# Mutating a minibinder against a VOC family protein

The target is a VOC family protein from Bacillales.

Target sequence: MKSANPYIFVDQCVEVMTYYKGLFNCKVKNLQLDDSGKCFYGELHIGESIIHFSDTFGKTDAGNQVRISLVCESEDELKRVYESLSEDATITVPLQQTFWGGFHANLIDRFGIGWLLNYTQNSY

Starting binder sequence: HRRMLSEEELEEIKEMMKKEIYNLIRMLRRLRASEDGDEAEIEMVERELEMMMTSFALFMQFKEEQEEAQQ

The predicted pose of the binder on its target:
């Protein structure tokens, strides 16, 4: 197996990527648009990770079976991201502390994209 | 054994794939705007467009690997 990368089909892809760029303070790269401005390929570069995106172009598959795991740099970053993503979301696991000193949450946001939010302080 | 693709050749392949993707998007738009649109043809074009977009992502990853190998 050479690699595995997340690939996301989402309606209004340019708007969704712009929202995530601001929320995660990440870079959009290699964005390709059609004549109407719809995205048929784009990349979010989040730290060392890359997420591939395109518009659905009207084709919608069943259910979101995938989660994107975000390891946050701080508790404050995790709380800010959680508050933003949880607006009109389906919360599976509300933001909560783990018994060994971390924080986690699990949700499907208003765009139908699943997120696992994690922060664990660097301890043994 | 195969020679490395040049930067010009990689760009040519990229542009060819983009042209195919543009053509599929325009075809899909035309089929959906038609009152006589064939649902089976629409579904076939949707599948082809999805496959071309995912193939483009794989090509872009290959292109990046080639550029890294030359640095």
């Amino acid at each position: 197996m050479k690699s595995a990368n997340p690939y996301i089909f989402v309606d209004q892809c340019v708007e969704v990527m712009t929202y995530y760029k601001g929320l995660f303070n990440c870079k959009v790269k290699n964005l390709q648009l059609d004549d109407s401005g719809k995205c048929f390929y784009g990349e979010l570069h989040i730290g060392e990770s890359i997420i591939h995106f395109s518009d659905t172009f009207g084709k919608t598959d069943a259910g979101n079976q995938v989660r994107i795991s975000l390891v946050c740099e701080s508790e404050d970053e995790l709380k800010r991201v959680y508050e933003s993503l949880s607006e009109d979301a389906t919360i599976t696991v509300p933001l909560q502390q783990t018994f060994w000193g971390g924080f986690h949450a699990n949700l499907i946001d208003r765009f139908g994209i699943g997120w696992l939010l994690n922060y664990t302080q660097n301890s043994y | 054994h195969r020679r490395m693709l040049s930067e010009e050749e990689l760009e040519e392949i990229k542009e060819m794939m983009k042209k195919e993707i543009y053509n599929l998007i325009r075809m899909l738009r035309r089929l959906r705007a038609s009152e006589d649109g064939d649902e089976a043809e629409i579904e076939m074009v949707e599948r082809e467009l999805e496959m071309m977009m995912t193939s483009f992502a794989l090509f872009m990853q290959f292109k990046e690997e080639q550029e890294e190998a030359q640095q």

All structures and binding outcomes here come from computation, and none has been measured.

## Candidate 1: R2->H/F59->L

Binding after R2->H/F59->L is predicted to be stronger than at the start. The contacts of these residues explain little: H2, in the binder's opening loop, only grazes target S123, and position 59, in helix 2, has no lasting contact before or after. The binder does shift on the target, with its E50 gaining a hydrogen bond to target N106 and its K18 losing one to target Q32. Both mutations are carried forward.

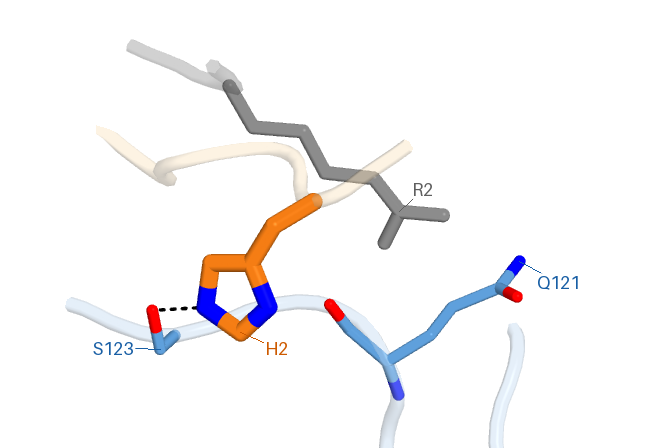
R2->H near target Q121 and S123, with the old binder overlaid on the new pose, the old side chain gray, the new one orange and target residues blue. In every panel, a dashed line is a polar contact in that particular model; the description keeps to bonds found in a majority of the models.

## Candidate 2: M51->Q/S55->L

The predicted change in binding for M51->Q/S55->L is an increase. In helix 2, M51 lay against target Q96 and H104, whereas Q51 hydrogen-bonds to Q96 and rests on target V93. L55 keeps the serine's contact with target W100 and also reaches H104. An amide suits a polar partner and leucine suits aromatic rings, so either could contribute. The pair joins the best design so far.

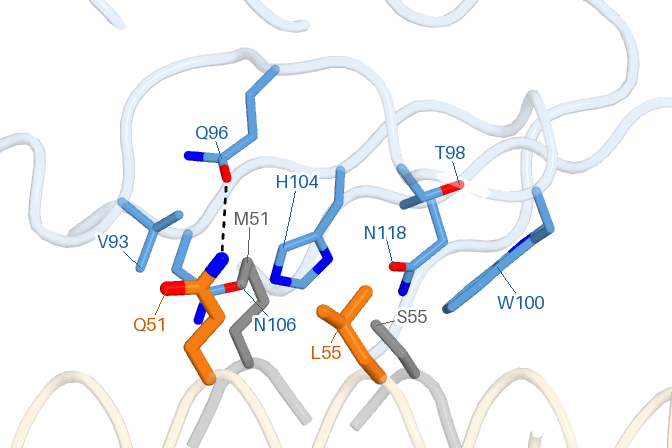
M51->Q/S55->L with target V93, Q96, W100 and H104.

## Candidate 3: R3->Q/R32->F/L58->K/F62->L

With R3->Q/R32->F/L58->K/F62->L, the binder is expected to bind far less tightly, and it can no longer be placed reliably. R32, in helix 1, had hydrogen-bonded to the backbone of target F57 and G58, which a phenylalanine side chain cannot do. Binder L58 and F62 had touched target N118 and T120, respectively, while R3 had no regular partner. The lost bonds are a plausible cause, but the mutations cannot be separated. All are discarded.

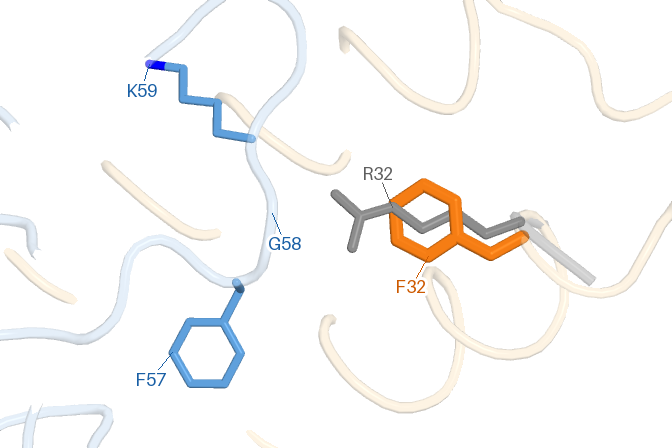
R32->F near target F57, G58 and K59, with the variant overlaid on the earlier design's pose.

## Candidate 4: I42->V/F62->Y

Relative to the best design so far, I42->V/F62->Y does essentially nothing to predicted binding. Either residue at binder position 42 only brushes target T60. Y62 keeps the phenylalanine's contact with target T120 and adds W100, with no evident benefit. These conservative helix 2 mutations are not kept.

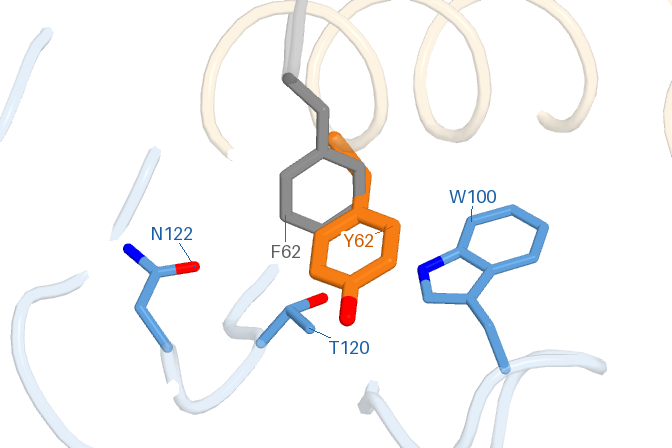
F62->Y with target W100, T120 and N122.

## Candidate 5: L58->S

Binding after L58->S is predicted to be stronger. The leucine sat against target N118, a polar strand residue, and the serine hydrogen-bonds to it. Nearby, binder T54 gains a hydrogen bond to target H104, and binder Q61 meets target V71. A smaller side chain may let helix 2 settle better against the sheet. This mutation acts alone, so it earns the credit and is kept.

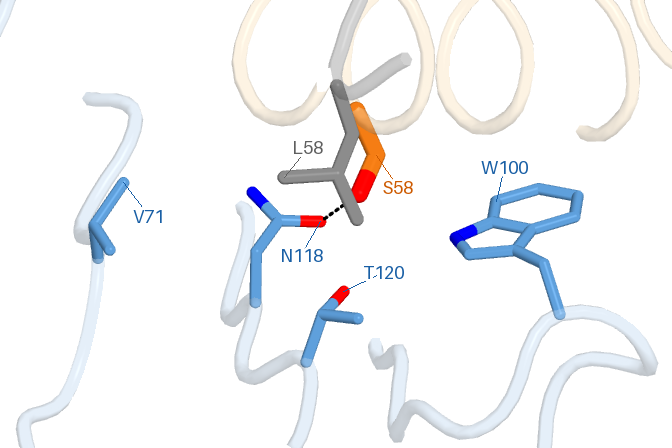
L58->S with target V71, W100, N118 and T120.

## Candidate 6: E50->Y/L55->M

For E50->Y/L55->M, the prediction is a large decrease in binding. Binder E50 formed salt bridges with target K59 and R67 and a hydrogen bond with N106. Tyrosine still touches target F9 and K59 and bonds to the backbone of T56, but it has no negative charge to offer. M55 also loses the leucine's hold on target W100 and H104. Either loss could matter, and both mutations are dropped.

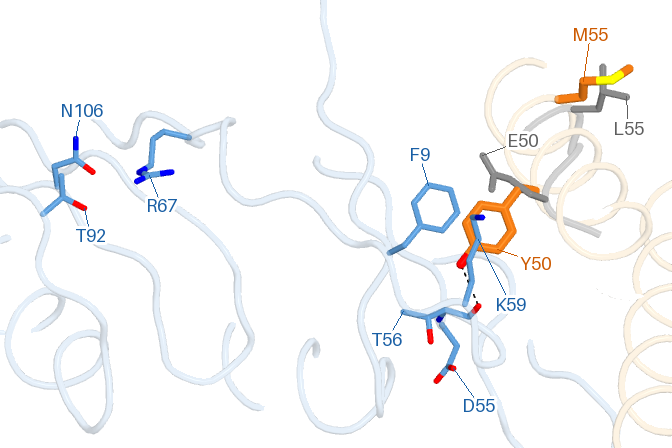
E50->Y/L55->M with target F9, T56, K59, R67 and N106.

## Candidate 7: E65->A

With E65->A, the binder is expected to bind about as tightly as the best design so far. The glutamate, late in helix 2, only skims target K2 and V71, and the alanine makes no persistent contact. Such a marginal side chain apparently contributes little. E65 stays.

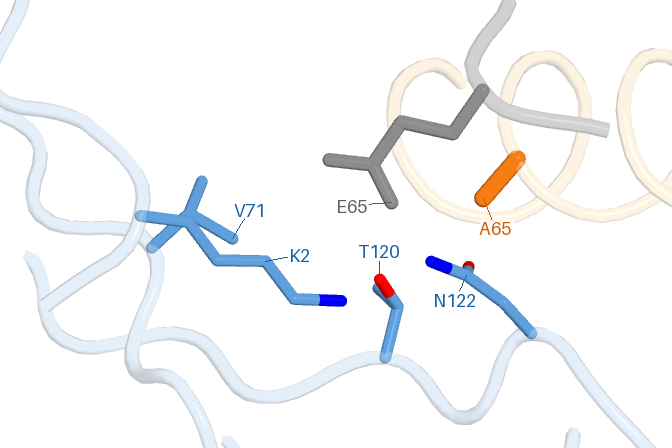
E65->A near target K2, V71, T120 and N122.

## Candidate 8: L28->F/R32->E/M53->F/L55->K

The L28->F/R32->E/M53->F/L55->K variant sharply reduces predicted binding and yields no trustworthy complex. Binder L28 had only slight contact with target F57, but the others were well engaged. Glutamate cannot donate R32's hydrogen bonds to the target backbone, a rigid ring may not fit where M53 lay among target F40, S54 and F57, and lysine brings charge to L55's spot by target W100. No single cause can be assigned, and none of the mutations is kept.

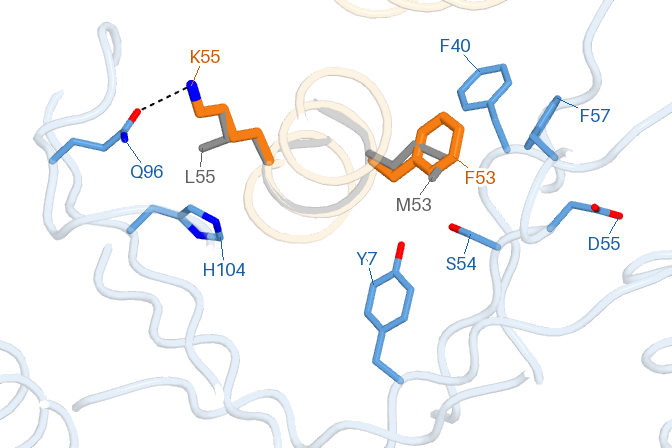
M53->F/L55->K near target Y7, F40, S54, F57 and H104.

## Candidate 9: H2->R/Q51->E

Binding after H2->R/Q51->E is predicted to be about the same. Binder H2 had come to hydrogen-bond with target Q121, which arginine hardly reaches. E51 stays on target V93 but loses the glutamine's bond to Q96. Neither hydrogen bond therefore seems essential. The best design so far retains H2 and Q51.

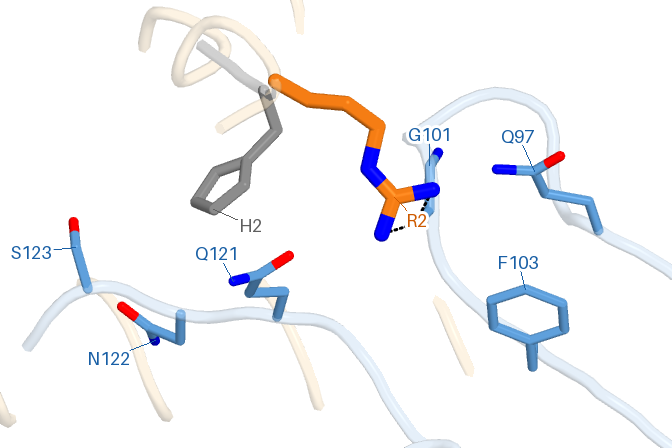
H2->R near target Q121, N122 and S123.

## Candidate 10: A57->H/E64->R

The computed change in binding for A57->H/E64->R is an increase. In helix 2, A57 touched target Y7 and Y41. Histidine keeps those contacts, extends to target H52 and hydrogen-bonds to S69. Binder E64 sat near the like charge of target E43, whereas R64 forms a salt bridge with it and lies along target I50. Filling an aromatic site and turning repulsion into attraction could both help, though their shares are unknown. Both are carried forward.

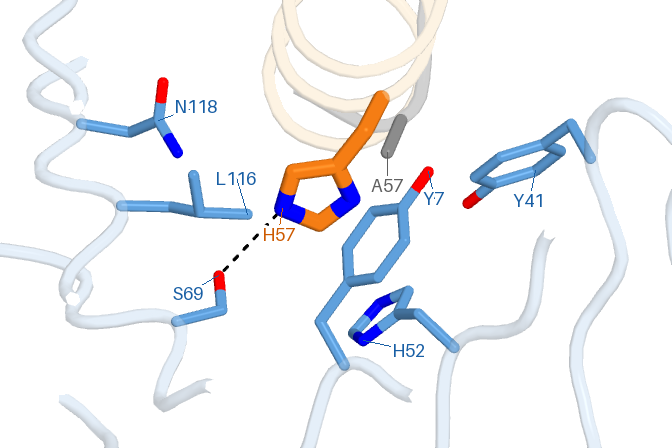
A57->H with target Y7, Y41, H52 and S69.

## Candidate 11: L59->M/F62->A

With L59->M/F62->A, the binder is expected to bind just about as tightly. Binder L59 now rests against target W100, and the similarly nonpolar methionine does too. A62 loses the phenylalanine's contact with target G102 but stays by W100 and T120, suggesting that the ring is dispensable. The pair is not adopted.

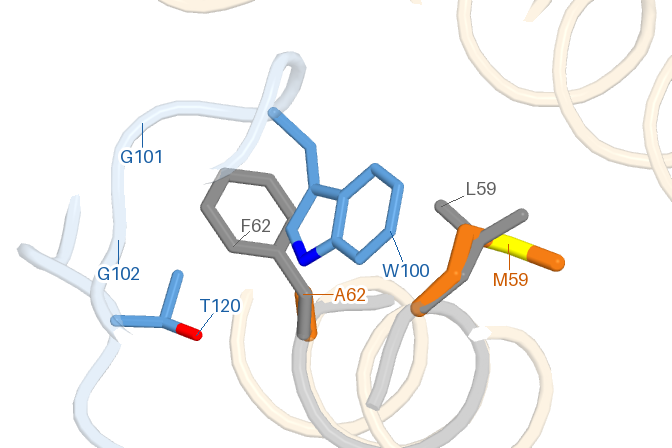
L59->M/F62->A with target W100, G101, G102 and T120.

## Candidate 12: T54->L/E65->A

The T54->L/E65->A variant leaves predicted binding essentially unchanged. Binder T54 hydrogen-bonded to target N106 and touched L116. Leucine gives up the bond but spreads onto target Y7 and F9. A65 loses a salt bridge that the glutamate now makes with target K2. Added nonpolar contact may offset the lost polar interactions, or each may matter little. The best design so far is unchanged.

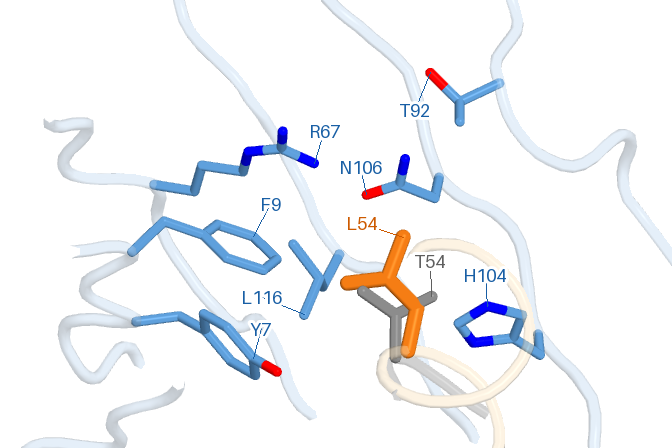
T54->L with target Y7, F9, N106 and L116.

## Candidate 13: M17->L/Y22->Q/T54->L/E65->A

Binding after M17->L/Y22->Q/T54->L/E65->A is predicted to be stronger. In helix 1, L17 takes over the methionine's contact with target W100. Y22 lay against target D34 and F40, whereas Q22 hydrogen-bonds to both the side chain and backbone of D35, a good match for an acidic loop. L54 again covers target Y7, F9 and L116, and A65 again lacks the bridge to K2.

Since T54->L/E65->A was neutral, the gain probably involves M17->L, Y22->Q or both. All four mutations are carried forward.

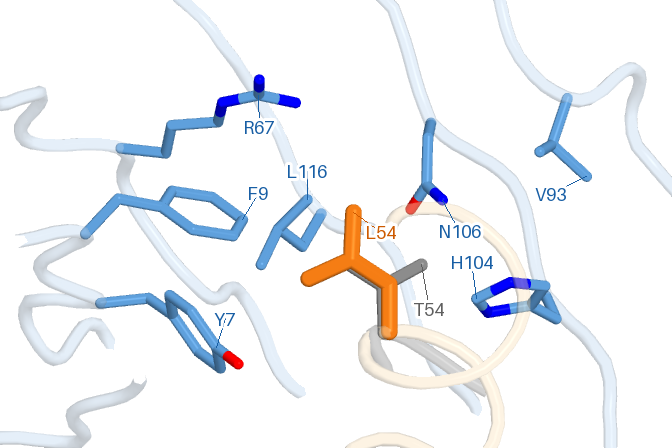
T54->L among target Y7, F9, R67 and L116.

## Candidate 14: M53->A/L59->F

The predicted change for M53->A/L59->F is a large decrease in binding. Binder M53 lay against target F40 and F57, while alanine only grazes Y7 and F40. F59 still contacts target W100, as the leucine did. A gap beside the target's phenylalanines is the likelier cause, although F59 may contribute, since removing it was part of candidate 1's gain. Neither mutation is kept.

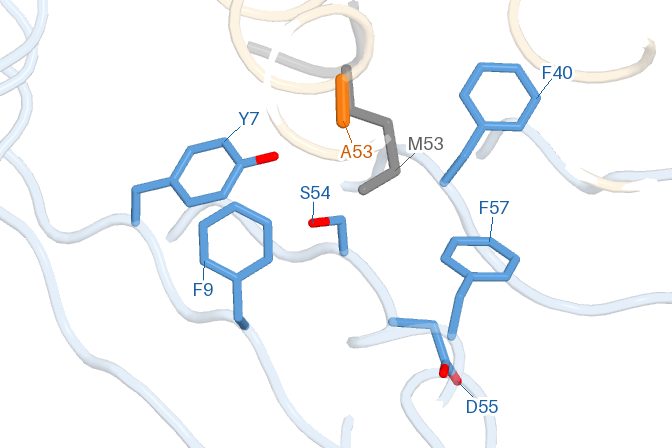
M53->A with target Y7, F9, F40 and F57.

## Candidate 15: F62->G

With F62->G, the binder is expected to bind about as tightly. The phenylalanine touched target W100, G102 and T120, and glycine retains only faint contact with T120. Even removing the whole side chain has little effect, so a residue can sit in the interface without appearing to support it. F62 stays, as nothing is gained.

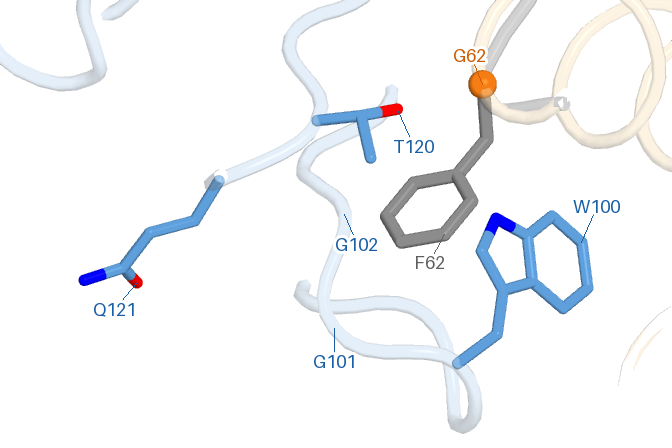
F62->G near target W100, G102 and T120.

## Candidate 16: I42->T/L49->Y/S58->R/R64->F

The I42->T/L49->Y/S58->R/R64->F variant greatly reduces predicted binding, leaving no dependable placement on the target. Binder I42 was peripheral, but L49 lay against target F57, S58 sat by target H104 and N118, and R64 paired with target E43. Tyrosine and arginine may crowd their sites, and phenylalanine cannot form a salt bridge. These explanations remain untested individually, and the set is discarded.

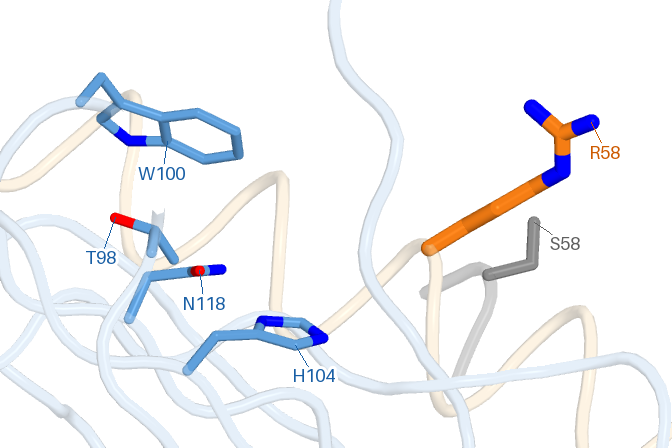
S58->R near target T98, W100, H104 and N118.

## Candidate 17: H57->M

Binding after H57->M is predicted to be much weaker. Methionine keeps the histidine's contacts with target Y7, Y41 and H52 and adds L116, but it touches S69 without hydrogen-bonding. Farther away, binder Q22 loses a bond to target D35. Alanine was workable here earlier, so the missing bond to S69 may not be the whole story: a long, flexible, nonpolar chain may fit this partly polar site poorly. H57 is retained.

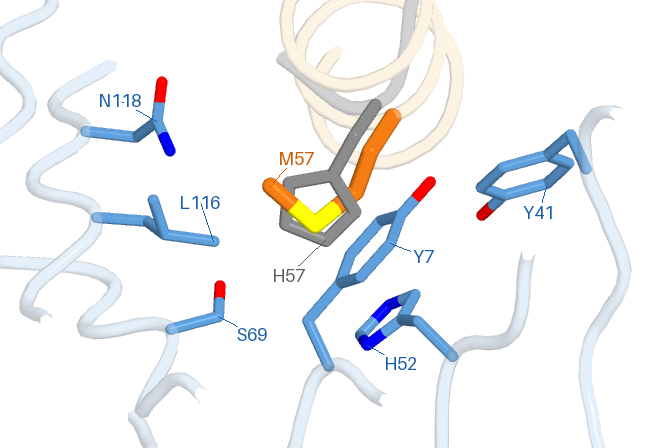
H57->M with target Y7, Y41, H52, S69 and L116.

## Candidate 18: I25->Y/I42->Q

For I25->Y/I42->Q, the computed change in binding is a large decrease. In helix 1, I25 lay against target D34 and F57. Tyrosine keeps F57 but trades D34 for K38, while Q42 loses only a faint contact with target T60. Binder R29 also loses its links to target D34 and S36, and binder K18 its bond to Q32. The bulky ring may be pushing helix 1 off this loop. Both mutations are dropped.

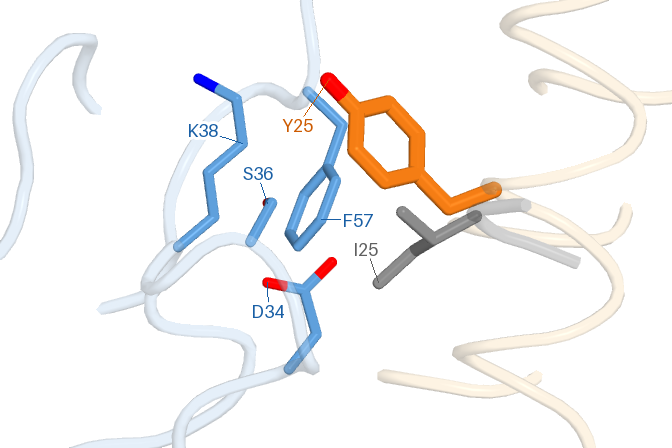
I25->Y with target D34, S36, K38 and F57.

## Candidate 19: Q22->R/S58->A

With Q22->R/S58->A, the binder is expected to bind about as tightly. R22 exchanges the glutamine's bonds to target D35 for one to the backbone of L33, and it touches F40. A58 loses the serine's bond to target N118 but contacts W100 and H104. Unless the effects cancel, small size seems to matter more at position 58 than the hydroxyl does. The pair is not kept.

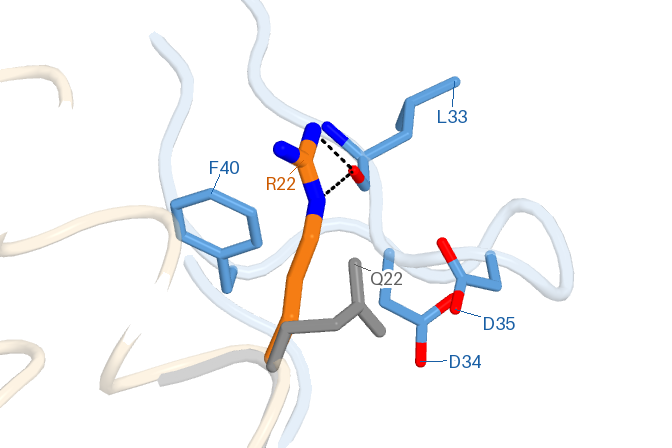
Q22->R with target L33, D34, D35 and F40.

## The final design

Candidate 13 is the best overall, with a confidently modelled interface and far stronger predicted binding than the start. It carries R2->H/M17->L/Y22->Q/M51->Q/T54->L/S55->L/A57->H/L58->S/F59->L/E64->R/E65->A.

Final binder sequence: HHRMLSEEELEEIKEMLKKEIQNLIRMLRRLRASEDGDEAEIEMVERELEQMMLLFHSLMQFKRAQEEAQQ

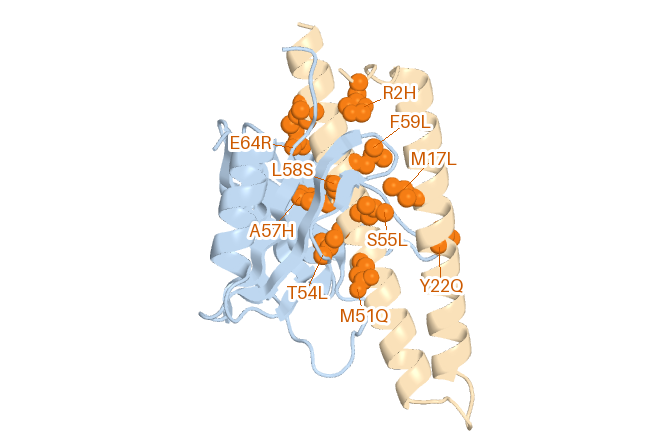
The whole final complex, with the target pale blue, the binder pale orange and side chains that differ from the start as orange spheres.

## What this target wants from a binder

The predictions favor medium-sized nonpolar side chains against the target's aromatic residues. Binder I21, I25, L49 and M53 cover target F40 and F57, while binder L17, L55 and L59 meet target W100. Along the sheet, they favor histidine at binder position 57, beside target Y7, Y41, H52 and S69, and a small residue, serine or alanine, at 58.

Around these contacts, the predictions favor complementary charges and hydrogen bonds. Binder E50 pairs with target K59 and R67, binder R64 with target E43, and binder R26 and R29 with target D35 and D34. Binder R32 holds the backbone of target F57 and G58. Positions 62 and 65 tolerate very small residues, and 22 appears to accept glutamine or arginine.

The clearest substitution to avoid is methionine at 57. The predictions also argue against a bulky ring at 25, alanine or phenylalanine at 53, methionine or lysine at 55, long basic residues at 58, and replacing R32, E50 or R64, although that evidence comes only from mutations made in combination.